What a DUF4440 domain-containing protein asks of an antibody, one substitution at a time

Target, a DUF4440 domain-containing protein from unclassified Ensifer (possibly one domain of it): MTLTAQNVLDTENARIKALVDKDIDQLEEILSPKLTYIHSNGHVDNKSQVIEKMRGGFRYAGLTRGKLHVEIYGNTAVMTGPMDVRFISANDPAETIQAMSAMVTQVWIQEENKPRMVAYQVAKTA
Starting antibody, heavy and light variable domains: VH: EVQLVESGGGLVKPGGSLRLSCAASGYTFDDYLIHWVRQAPGKGLEWIGYIDPNDGRTHYNEKFKTRFTISVDKAKNSAYLQMNSLRAEDTAVYYCTRGNKKILGFDYWGQGTLVTVSS VL: DIQMTQSPSSLSASVGDRVTITCRASEDIKKLLAWYQQKPGKVPKLLIYDASKLQTGVPSRFSGTGSGTDYTLTISSLQPEDVATYFCQQNHRRPLTFGQGTKLEIK

In silico complex, binder last:
């Protein structure tokens, strides 16, 4: 399987669905074991820490993307584009919905004949 | 195609109870929230609460929390609103609506079922 | 609870007019605002979510803007089928609350 822009875009759509549905098994398939995940506040998680947060009380209340640009470099792809995030923090009994708009850079690699996300960095825009 | 069909409305005396049903079809039931919203004659919309069928999590408008209960039967793709200690001011059309988890909005509404609370 | 106040309560306008309806929240709702259209005898229909994003299948003459406490729904060129009551609804805090509605009629 050759890494293509369309395969990467399809996998990002699957990642968003998995996040919204709390589909841990699908997230395990999409995230590289070598993942570096940089949050908007600069905190860095690895794959197991990202998965553990999804097992907890954190919940997406909305997650949408705008136009995504994908550039392929052999077995690697760089994806950039906007994201609007709506979420409920863990341990918030009021379930107040927080909102963030961001530009996101993601790096995808071909692992075991499928795209896996290996790096993620978000820059808050609003 | 996505459909939500409410049933179980009718005439009930003050102090009585009624259970409303919301049958969902045309989508993966567990992937969306179900909200209950009502509209009294000549009045605006009022949010009652929601349930997430995936884990049974609920959240209620405090106004209704002691009298109204939301539940689901995932095998029947159905949600329910149990209403107890009904009062005349509970007279309204009751809607179930689908809460989208990707966008914040009620993207599909049932046609509603009328509840009339009268002596 | 977050109070949602719409202005005006009702209005009449001619086909082709630009129509604006405002919604004010009692506190900052972080653009977490939806607009609904309810035509006579019909159920509500989602028009706008996140203050400004157009729902699929909604005509482009509808638009939304705003931030903080102040939000606006605009119909750029009123059509006869736009006769309806319009509601705003905040999604920031429970309980979810609706504006009292704005009834739009054609002159």
């Amino acid at each position: 399987m050759t890494l293509t822009a369309q395969n990467v875009l399809d996998t990002e759509n699957a990642r968003i669905k998995a996040l919204v549905d709390k589909d841990i098994d699908q997230l395990e398939e999409i995230l590289s074991p070598k993942l570096t995940y940089i949050h908007s506040n600069g905190h860095v998680d690895n794959k197991s820490q990202v998965i553990e947060k999804m097992r907890g009380g954190f919940r997406y209340a909305g997650l949408t993307r705008g136009k995504l640009h994908v550039e392929i470099y052999g077995n690697t792809a760089v994806m950039t584009g906007p994201m609007d995030v709506r979420f409920i923090s863990a341990n918030d009994p009021a379930e107040t919905i927080q909102a963030m708009s961001a530009m996101v850079t993601q790096v995808w690699i071909q692992e075991e004949n499928k795209p896996r996300m290996v790096a993620y960095q978000v820059a808050k825009t609003a | 195609e996505v459909q939500l069909v409410e049933s179980g409305g009718g005439l009930v005396k003050p102090g009585g109870s009624l259970r409303l049903s919301c049958a969902a079809s045309g989508y993966t039931f567990d992937d969306y929230l179900i909200h209950w919203v009502r509209q009294a004659p000549g009045k605006g919309l009022e949010w009652i609460g929601y349930i997430d069928p995936n884990d049974g999590r609920t959240h209620y408008n405090e106004k209704f929390k002691t009298r109204f209960t939301i539940s689901v039967d995932k095998a029947k793709n159905s949600a329910y609103l149990q209403m107890n200690s009904l009062r005349a001011e509970d007279t309204a059309v009751y809607y179930c609506t689908r809460g989208n988890k990707k966008i914040l909005g009620f993207d599909y509404w049932g046609q509603g079922t009328l509840v009339t609370v009268s002596s | 609870d977050i109070q949602m106040t719409q202005s005006p309560s009702s209005l009449s306008a001619s086909v082709g007019d630009r129509v604006t309806i405002t919604c004010r929240a009692s506190e900052d709702i972080k653009k977490l605002l939806a607009w609904y259209q309810q035509k006579p005898g019909k159920v509500p229909k989602l028009l706008i979510y996140d203050a400004s994003k157009l729902q699929t299948g909604v005509p482009s003459r509808f638009s939304g803007t705003g931030s903080g406490t102040d939000y606006t729904l605009t119909i750029s060129s009123l059509q006869p089928e736009d006769v309806a009551t319009y509601f705003c609804q905040q999604n920031h805090r429970r309980p979810l609350t609706f504006g009292q509605g704005t009834k739009l009629e054609i002159k």

Where does the starting antibody sit? On a patch of the target where strand residues (Arg59, Ala61, Arg86) meet a helix end (Val20, Asp21) and a loop (Glu95 to Ile97). Acids, bases and greasy side chains lie close together there. H: marks the heavy chain and L: the light chain, each numbered sequentially; residues without a prefix belong to the target. Each step tries one or more substitutions on the template, the best design so far, and a design that beats the template replaces it. Structures and binding effects alike are computed, not measured: plausible as they may be, they are only predictions.

What happens with H:Lys101 to Leu, a charged residue turned greasy in CDR-H3?
Result: it is far inferior by the score, and the template stays. H:Lys101 lies against Val20, and its backbone hydrogen-bonds with the backbone of Gly62. For H:Leu101 the model settles on no reliable placement, so the new contacts cannot be read. Leucine should tolerate a neighbor like Val20, so the contacts leave the size of the drop unexplained.

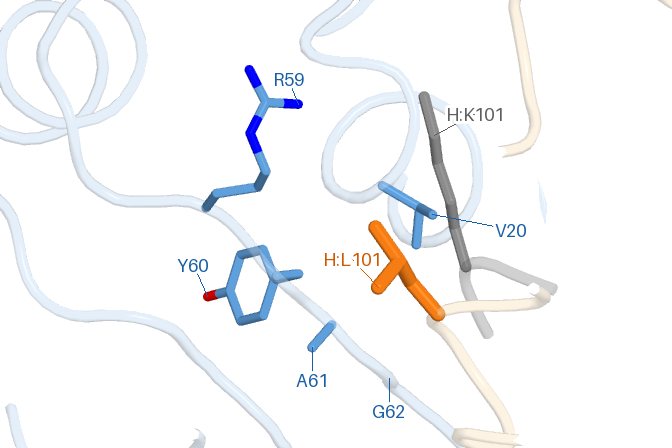
Close-up of H:Lys101 to Leu, the variant laid onto the earlier design's pose, with the old side chain gray, the new one orange, and target Val20, Arg59, Tyr60, Ala61 and Gly62 blue. Here and below, any dashes link polar atoms that lie close in one sampled model; the discussion ignores those that don't recur across predictions.

Further along CDR-H3, how does H:Leu104 to Ile fare, one greasy side chain swapped for another of the same size?
Result: the substitution is predicted to bind much more weakly, and the template is kept. H:Leu104 nestles among Ala61, Arg86 and Ile97. The variant has no trustworthy modelled pose. Since size and greasiness hardly change, the different branching may matter, but that is only an inference.

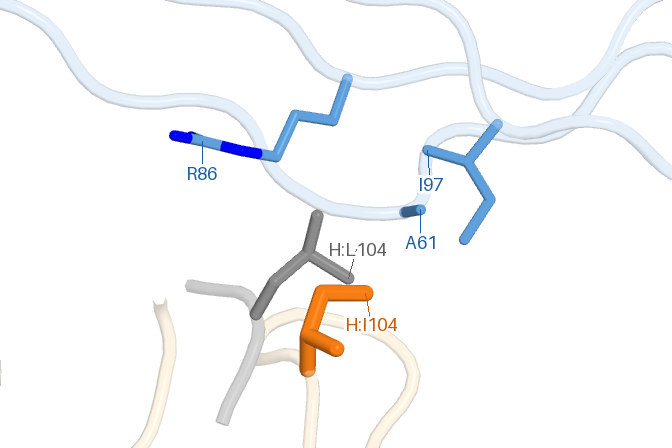
Close-up of H:Leu104 to Ile with target Ala61, Arg86 and Ile97.

And if the same position takes a large aromatic ring, H:Leu104 to Tyr?
Result: it underperforms in silico by a wide margin, so H:Leu104 remains in the template. The old contacts are again those with Ala61, Arg86 and Ile97, and again the model gives no dependable position for the replacement. Tyrosine is bulkier and more polar than leucine, and it may simply be too big for this spot.

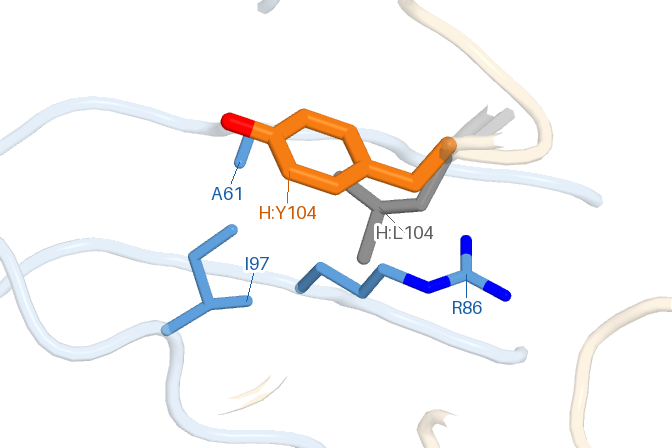
Close-up of H:Leu104 to Tyr with target Ala61, Arg86 and Ile97.

What do three substitutions do together: H:Arg57 to Tyr in CDR-H2, H:Lys101 to Thr in CDR-H3 and L:His92 to Tyr in CDR-L3?
Result: the trio outperforms the template in silico and becomes the new template. H:Arg57 forms a salt bridge with Glu95; H:Tyr57 hydrogen-bonds to Glu95 instead and lies along Arg59. H:Thr101 gives up Val20 and the backbone bond with Gly62, and touches Ala61. L:Tyr92 keeps the backbone bond with Ile97, loses its side-chain bond to that residue's backbone, and gains contact with Thr96. Elsewhere, H:His59 now bonds to the backbone of Pro93, while H:Leu104 loses Ile97. Tyrosine can offer both a ring and a hydroxyl, which may suit this mixed surface, but the step cannot say which substitution earns the gain.

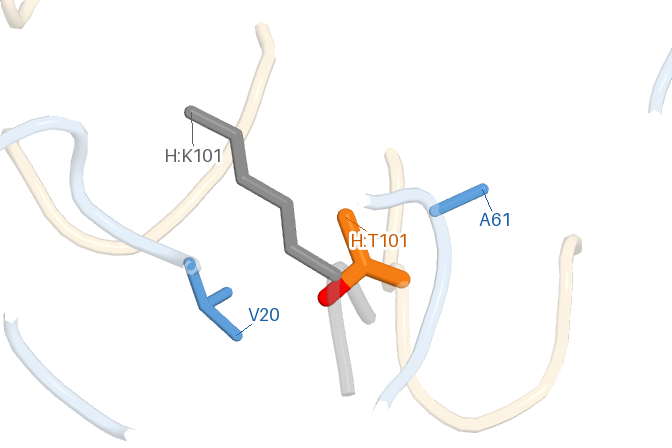
Close-up of H:Lys101 to Thr with target Val20 and Ala61.

What follows from reversing a charge in CDR-H1, H:Asp31 to Arg?
Result: the substitution is superior by the score, and the template now carries H:Arg31. H:Asp31 pairs with Lys17 but sits near Asp21, which has the same charge. H:Arg31 lies against Asp21 and forms a salt bridge with Asp23. The neighborhood shifts too: H:Asp52 gains a salt bridge with Lys22, H:Asn54 bonds to the backbone of Lys22, and H:Asp55 trades its salt bridge with Arg59 for a bond to the backbone of Gly56. A positive side chain plausibly suits this acidic corner better than a negative one.

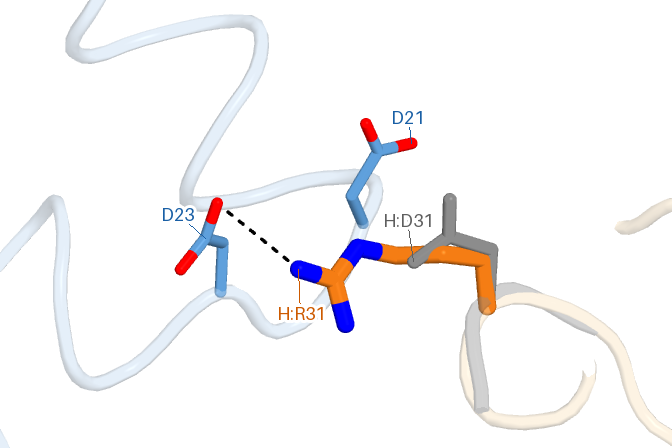
Close-up of H:Asp31 to Arg, the old binder laid onto the new pose, with target Asp21 and Asp23.

Can the heavy chain take H:Leu33 to Glu in CDR-H1, H:Asp55 to Gly in CDR-H2 and H:Leu104 to Glu in CDR-H3 at once?
Result: the combination is predicted to destabilize the complex strongly, and the template holds. H:Glu33 does form salt bridges with Lys22 and Arg59, where H:Leu33 only rests against Arg59. But H:Gly55 has no side chain to reach the backbone of Gly56 and makes just slight contact with Arg55, and H:Glu104 loses Ala61 without finding a steady partner. The whole pose moves, and H:His59 drops its bond to Glu95. The new salt bridges evidently do not make up for the rest, though the blame cannot be divided.

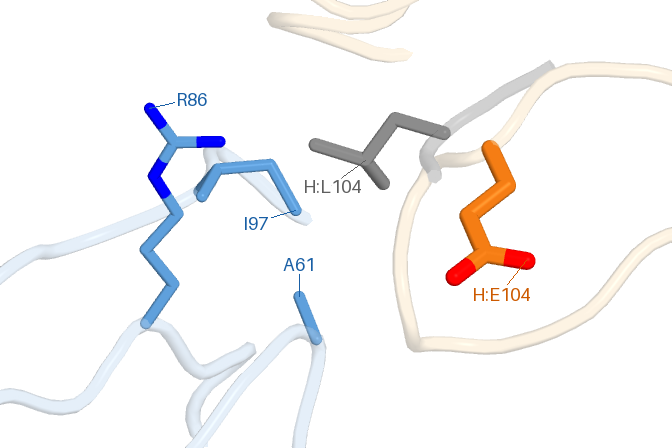
Close-up of H:Leu104 to Glu with target Ala61, Arg86 and Ile97.

How much rests on the ring in CDR-H2, tested by H:Tyr57 to Thr?
Result: this single substitution is expected to hurt badly, and H:Tyr57 stays. In the current template H:Tyr57 covers Gly56 and Gly57 and hydrogen-bonds to Glu95. With threonine the model finds no confident arrangement. Threonine keeps a hydroxyl but is much smaller and has no ring, so lost reach and surface are a reasonable suspicion.

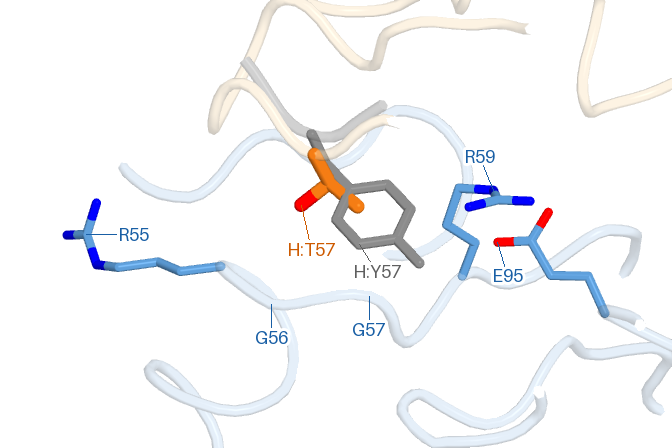
Close-up of H:Tyr57 to Thr with target Arg55, Gly56, Gly57, Arg59 and Glu95.

What about H:Leu33 to Ile in CDR-H1, H:Tyr57 to Met in CDR-H2 and L:Tyr92 to Arg in CDR-L3, made together?
Result: far inferior by the score; nothing is carried forward. H:Ile33 keeps only a faint touch on Arg59, and H:Met57 holds no steady contact where the tyrosine met Gly56, Gly57 and Glu95. L:Arg92 keeps its neighbor Thr96 and the backbone bond with Ile97, and even adds a side-chain bond to the backbone of Ile97. H:Asp52, however, loses its salt bridges with Lys22 and Arg59. The visible losses are thus on the heavy chain; methionine's lack of a hydroxyl fits the missing bond to Glu95.

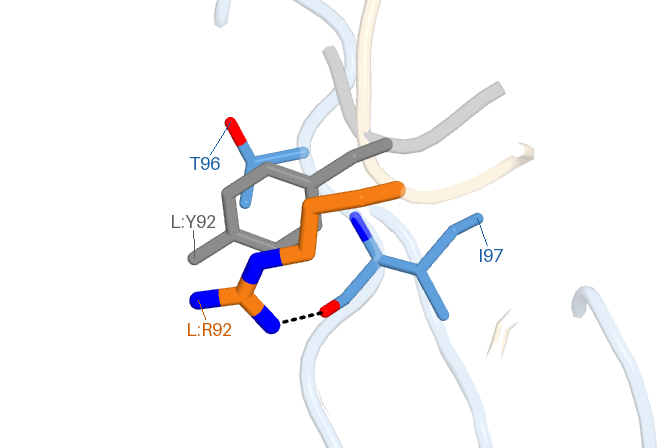
Close-up of L:Tyr92 to Arg with target Thr96 and Ile97.

Do the acids of CDR-H2 matter, as probed by H:Asp52 to Gly and H:Asp55 to Ala, alongside L:Asn91 to Leu in CDR-L3?
Result: the trio is predicted to bind far more weakly, and the template is unchanged. In the template H:Asp52 bridges Lys22 and Arg59, H:Asp55 bonds to the backbone of Gly56, and L:Asn91 merely grazes Ile97. None of the three replacements has a reliable modelled position. Glycine and alanine cannot replace the charge of aspartate, a likely part of the loss, although the three effects are not separated.

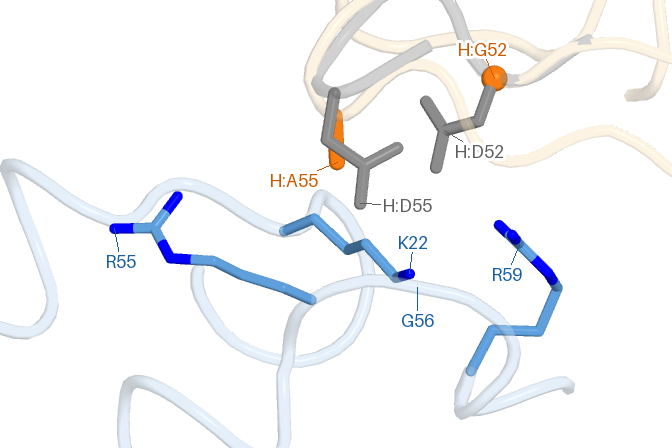
Close-up of H:Asp55 to Ala and H:Asp52 to Gly, the variant laid onto the earlier design's pose, with target Lys22, Arg55, Gly56 and Arg59.

What if H:Asp52 to Lys and H:Tyr57 to Phe, both in CDR-H2, are joined by L:Leu32 to Lys in CDR-L1?
Result: the design underperforms heavily in silico and is dropped. H:Asp52 pairs with Lys22 and Arg59, H:Tyr57 covers the two glycines and bonds to Glu95, and L:Leu32 rests against Ile97. The model offers no dependable pose for the replacements. A lysine at H:52 would bring positive charge toward two positive residues, which probably counts against it; the shares of the other two remain unknown.

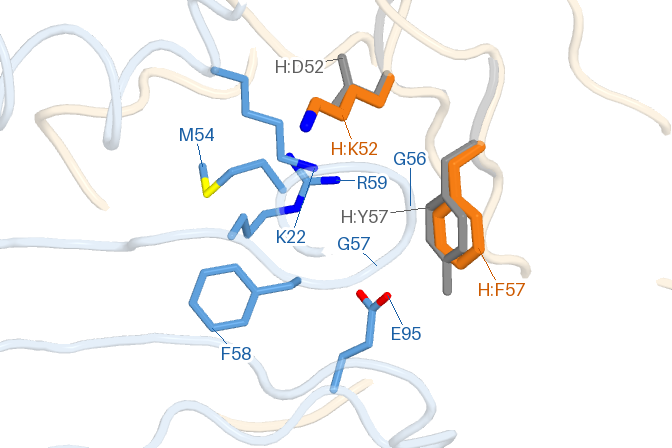
Close-up of H:Tyr57 to Phe and H:Asp52 to Lys, the variant laid onto the earlier design's pose, with target Lys22, Met54, Gly56, Gly57, Phe58, Arg59 and Glu95.

Does CDR-H3 accept a reversed charge in H:Lys102 to Asp?
Result: no gain here; it is predicted to destabilize the complex by a large amount, and the lysine stays. H:Lys102 lies along Val20, whereas H:Asp102 only brushes Ala61. H:Arg31 also loses Asp21 and Asp23, while H:Asp55 regains a salt bridge with Arg59 and H:Tyr57 returns to Arg59. Aspartate is shorter than lysine, which may explain the lost contact with Val20.

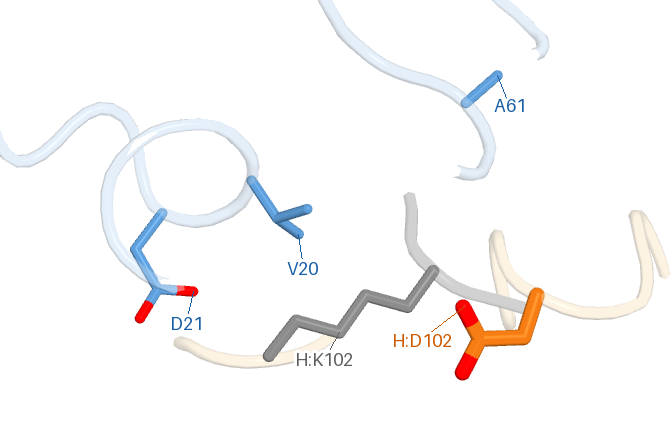
Close-up of H:Lys102 to Asp with target Val20, Asp21 and Ala61.

In CDR-H2, what does H:Asp55 to Arg bring when made alone?
Result: it is expected to hurt severely, so the aspartate is retained. H:Asp55 bonds to the backbone of Gly56. H:Arg55 instead lies against Lys22, a residue of like charge. H:Tyr50 gains a hydrogen bond to Arg59, but H:Arg31 loses both its aspartates and H:Asp52 its salt bridge with Arg59. Repulsion between the arginine and Lys22 is a likely contributor.

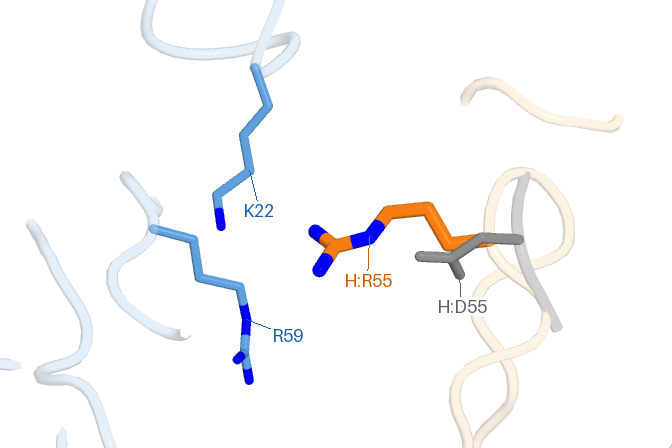
Close-up of H:Asp55 to Arg, the old binder laid onto the new pose, with target Lys22 and Arg59.

And a bulky ring at the same place, H:Asp55 to Trp?
Result: by the score it is far inferior, and the template persists. The bond from H:Asp55 to the backbone of Gly56 has no visible successor, because the tryptophan gets no confident placement. Its size and missing charge both set it apart from aspartate, and either could be at fault.

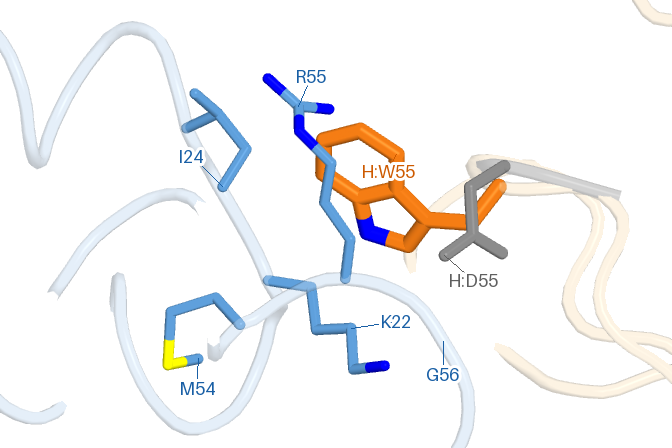
Close-up of H:Asp55 to Trp, the variant laid onto the earlier design's pose, with target Lys22, Ile24, Met54, Arg55 and Gly56.

How do H:Ile34 to Thr in CDR-H1, H:Tyr57 to Arg in CDR-H2 and L:Tyr92 to Lys in CDR-L3 perform together?
Result: they are predicted to bind much more weakly than the template, which stands. H:Arg57 forms a salt bridge with Glu95 but crowds Arg59, which is also positive. L:Lys92 keeps the backbone bond with Ile97 and loses Thr96. Position H:34 has no steady target contact before or after. H:Asp52 again loses Lys22 and Arg59. Like charges near Arg59 may contribute, but the step does not isolate them.

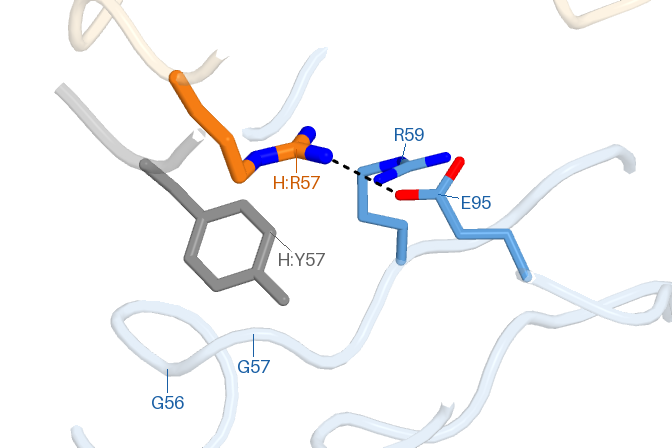
Close-up of H:Tyr57 to Arg with target Gly56, Gly57, Arg59 and Glu95.

Which design is best overall? The one carrying H:Asp31 to Arg, H:Arg57 to Tyr, H:Lys101 to Thr and L:His92 to Tyr. It is far superior to the start by the score, with moderate confidence in its modelled interface.
Final design: VH: EVQLVESGGGLVKPGGSLRLSCAASGYTFDRYLIHWVRQAPGKGLEWIGYIDPNDGYTHYNEKFKTRFTISVDKAKNSAYLQMNSLRAEDTAVYYCTRGNTKILGFDYWGQGTLVTVSS VL: DIQMTQSPSSLSASVGDRVTITCRASEDIKKLLAWYQQKPGKVPKLLIYDASKLQTGVPSRFSGTGSGTDYTLTISSLQPEDVATYFCQQNYRRPLTFGQGTKLEIK

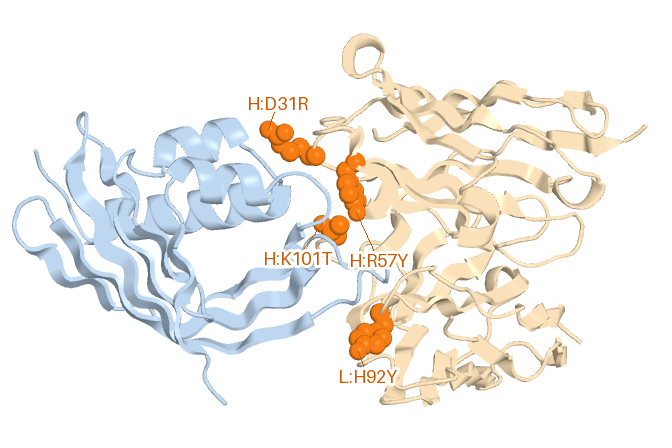
The whole final complex, target pale blue and binder pale orange, with the side chains that differ from the start as orange spheres.

What, then, does this target want from a binder? The predictions favor a positive side chain at H:31, facing Asp21 and Asp23, and this rests on a substitution made alone. They favor leucine at H:104, where isoleucine and tyrosine each fail alone and glutamate fails in company. Aspartate is favored at H:55: arginine and tryptophan fail singly, glycine and alanine within groups. Lysine at H:102 is preferred to aspartate. At H:57 tyrosine looks best, combining a broad ring with a bond to Glu95; threonine fails alone, while methionine, phenylalanine and arginine fail only in combinations. Keeping an acid at H:52 for Lys22 and Arg59 seems wise, though it is never tested by itself. Threonine at H:101 and tyrosine at L:92 arrive in a successful group, so their own worth is unproven. What to avoid, on this evidence, is added positive charge beside Lys22 or Arg59, and trading away H:Leu104 even for a close relative.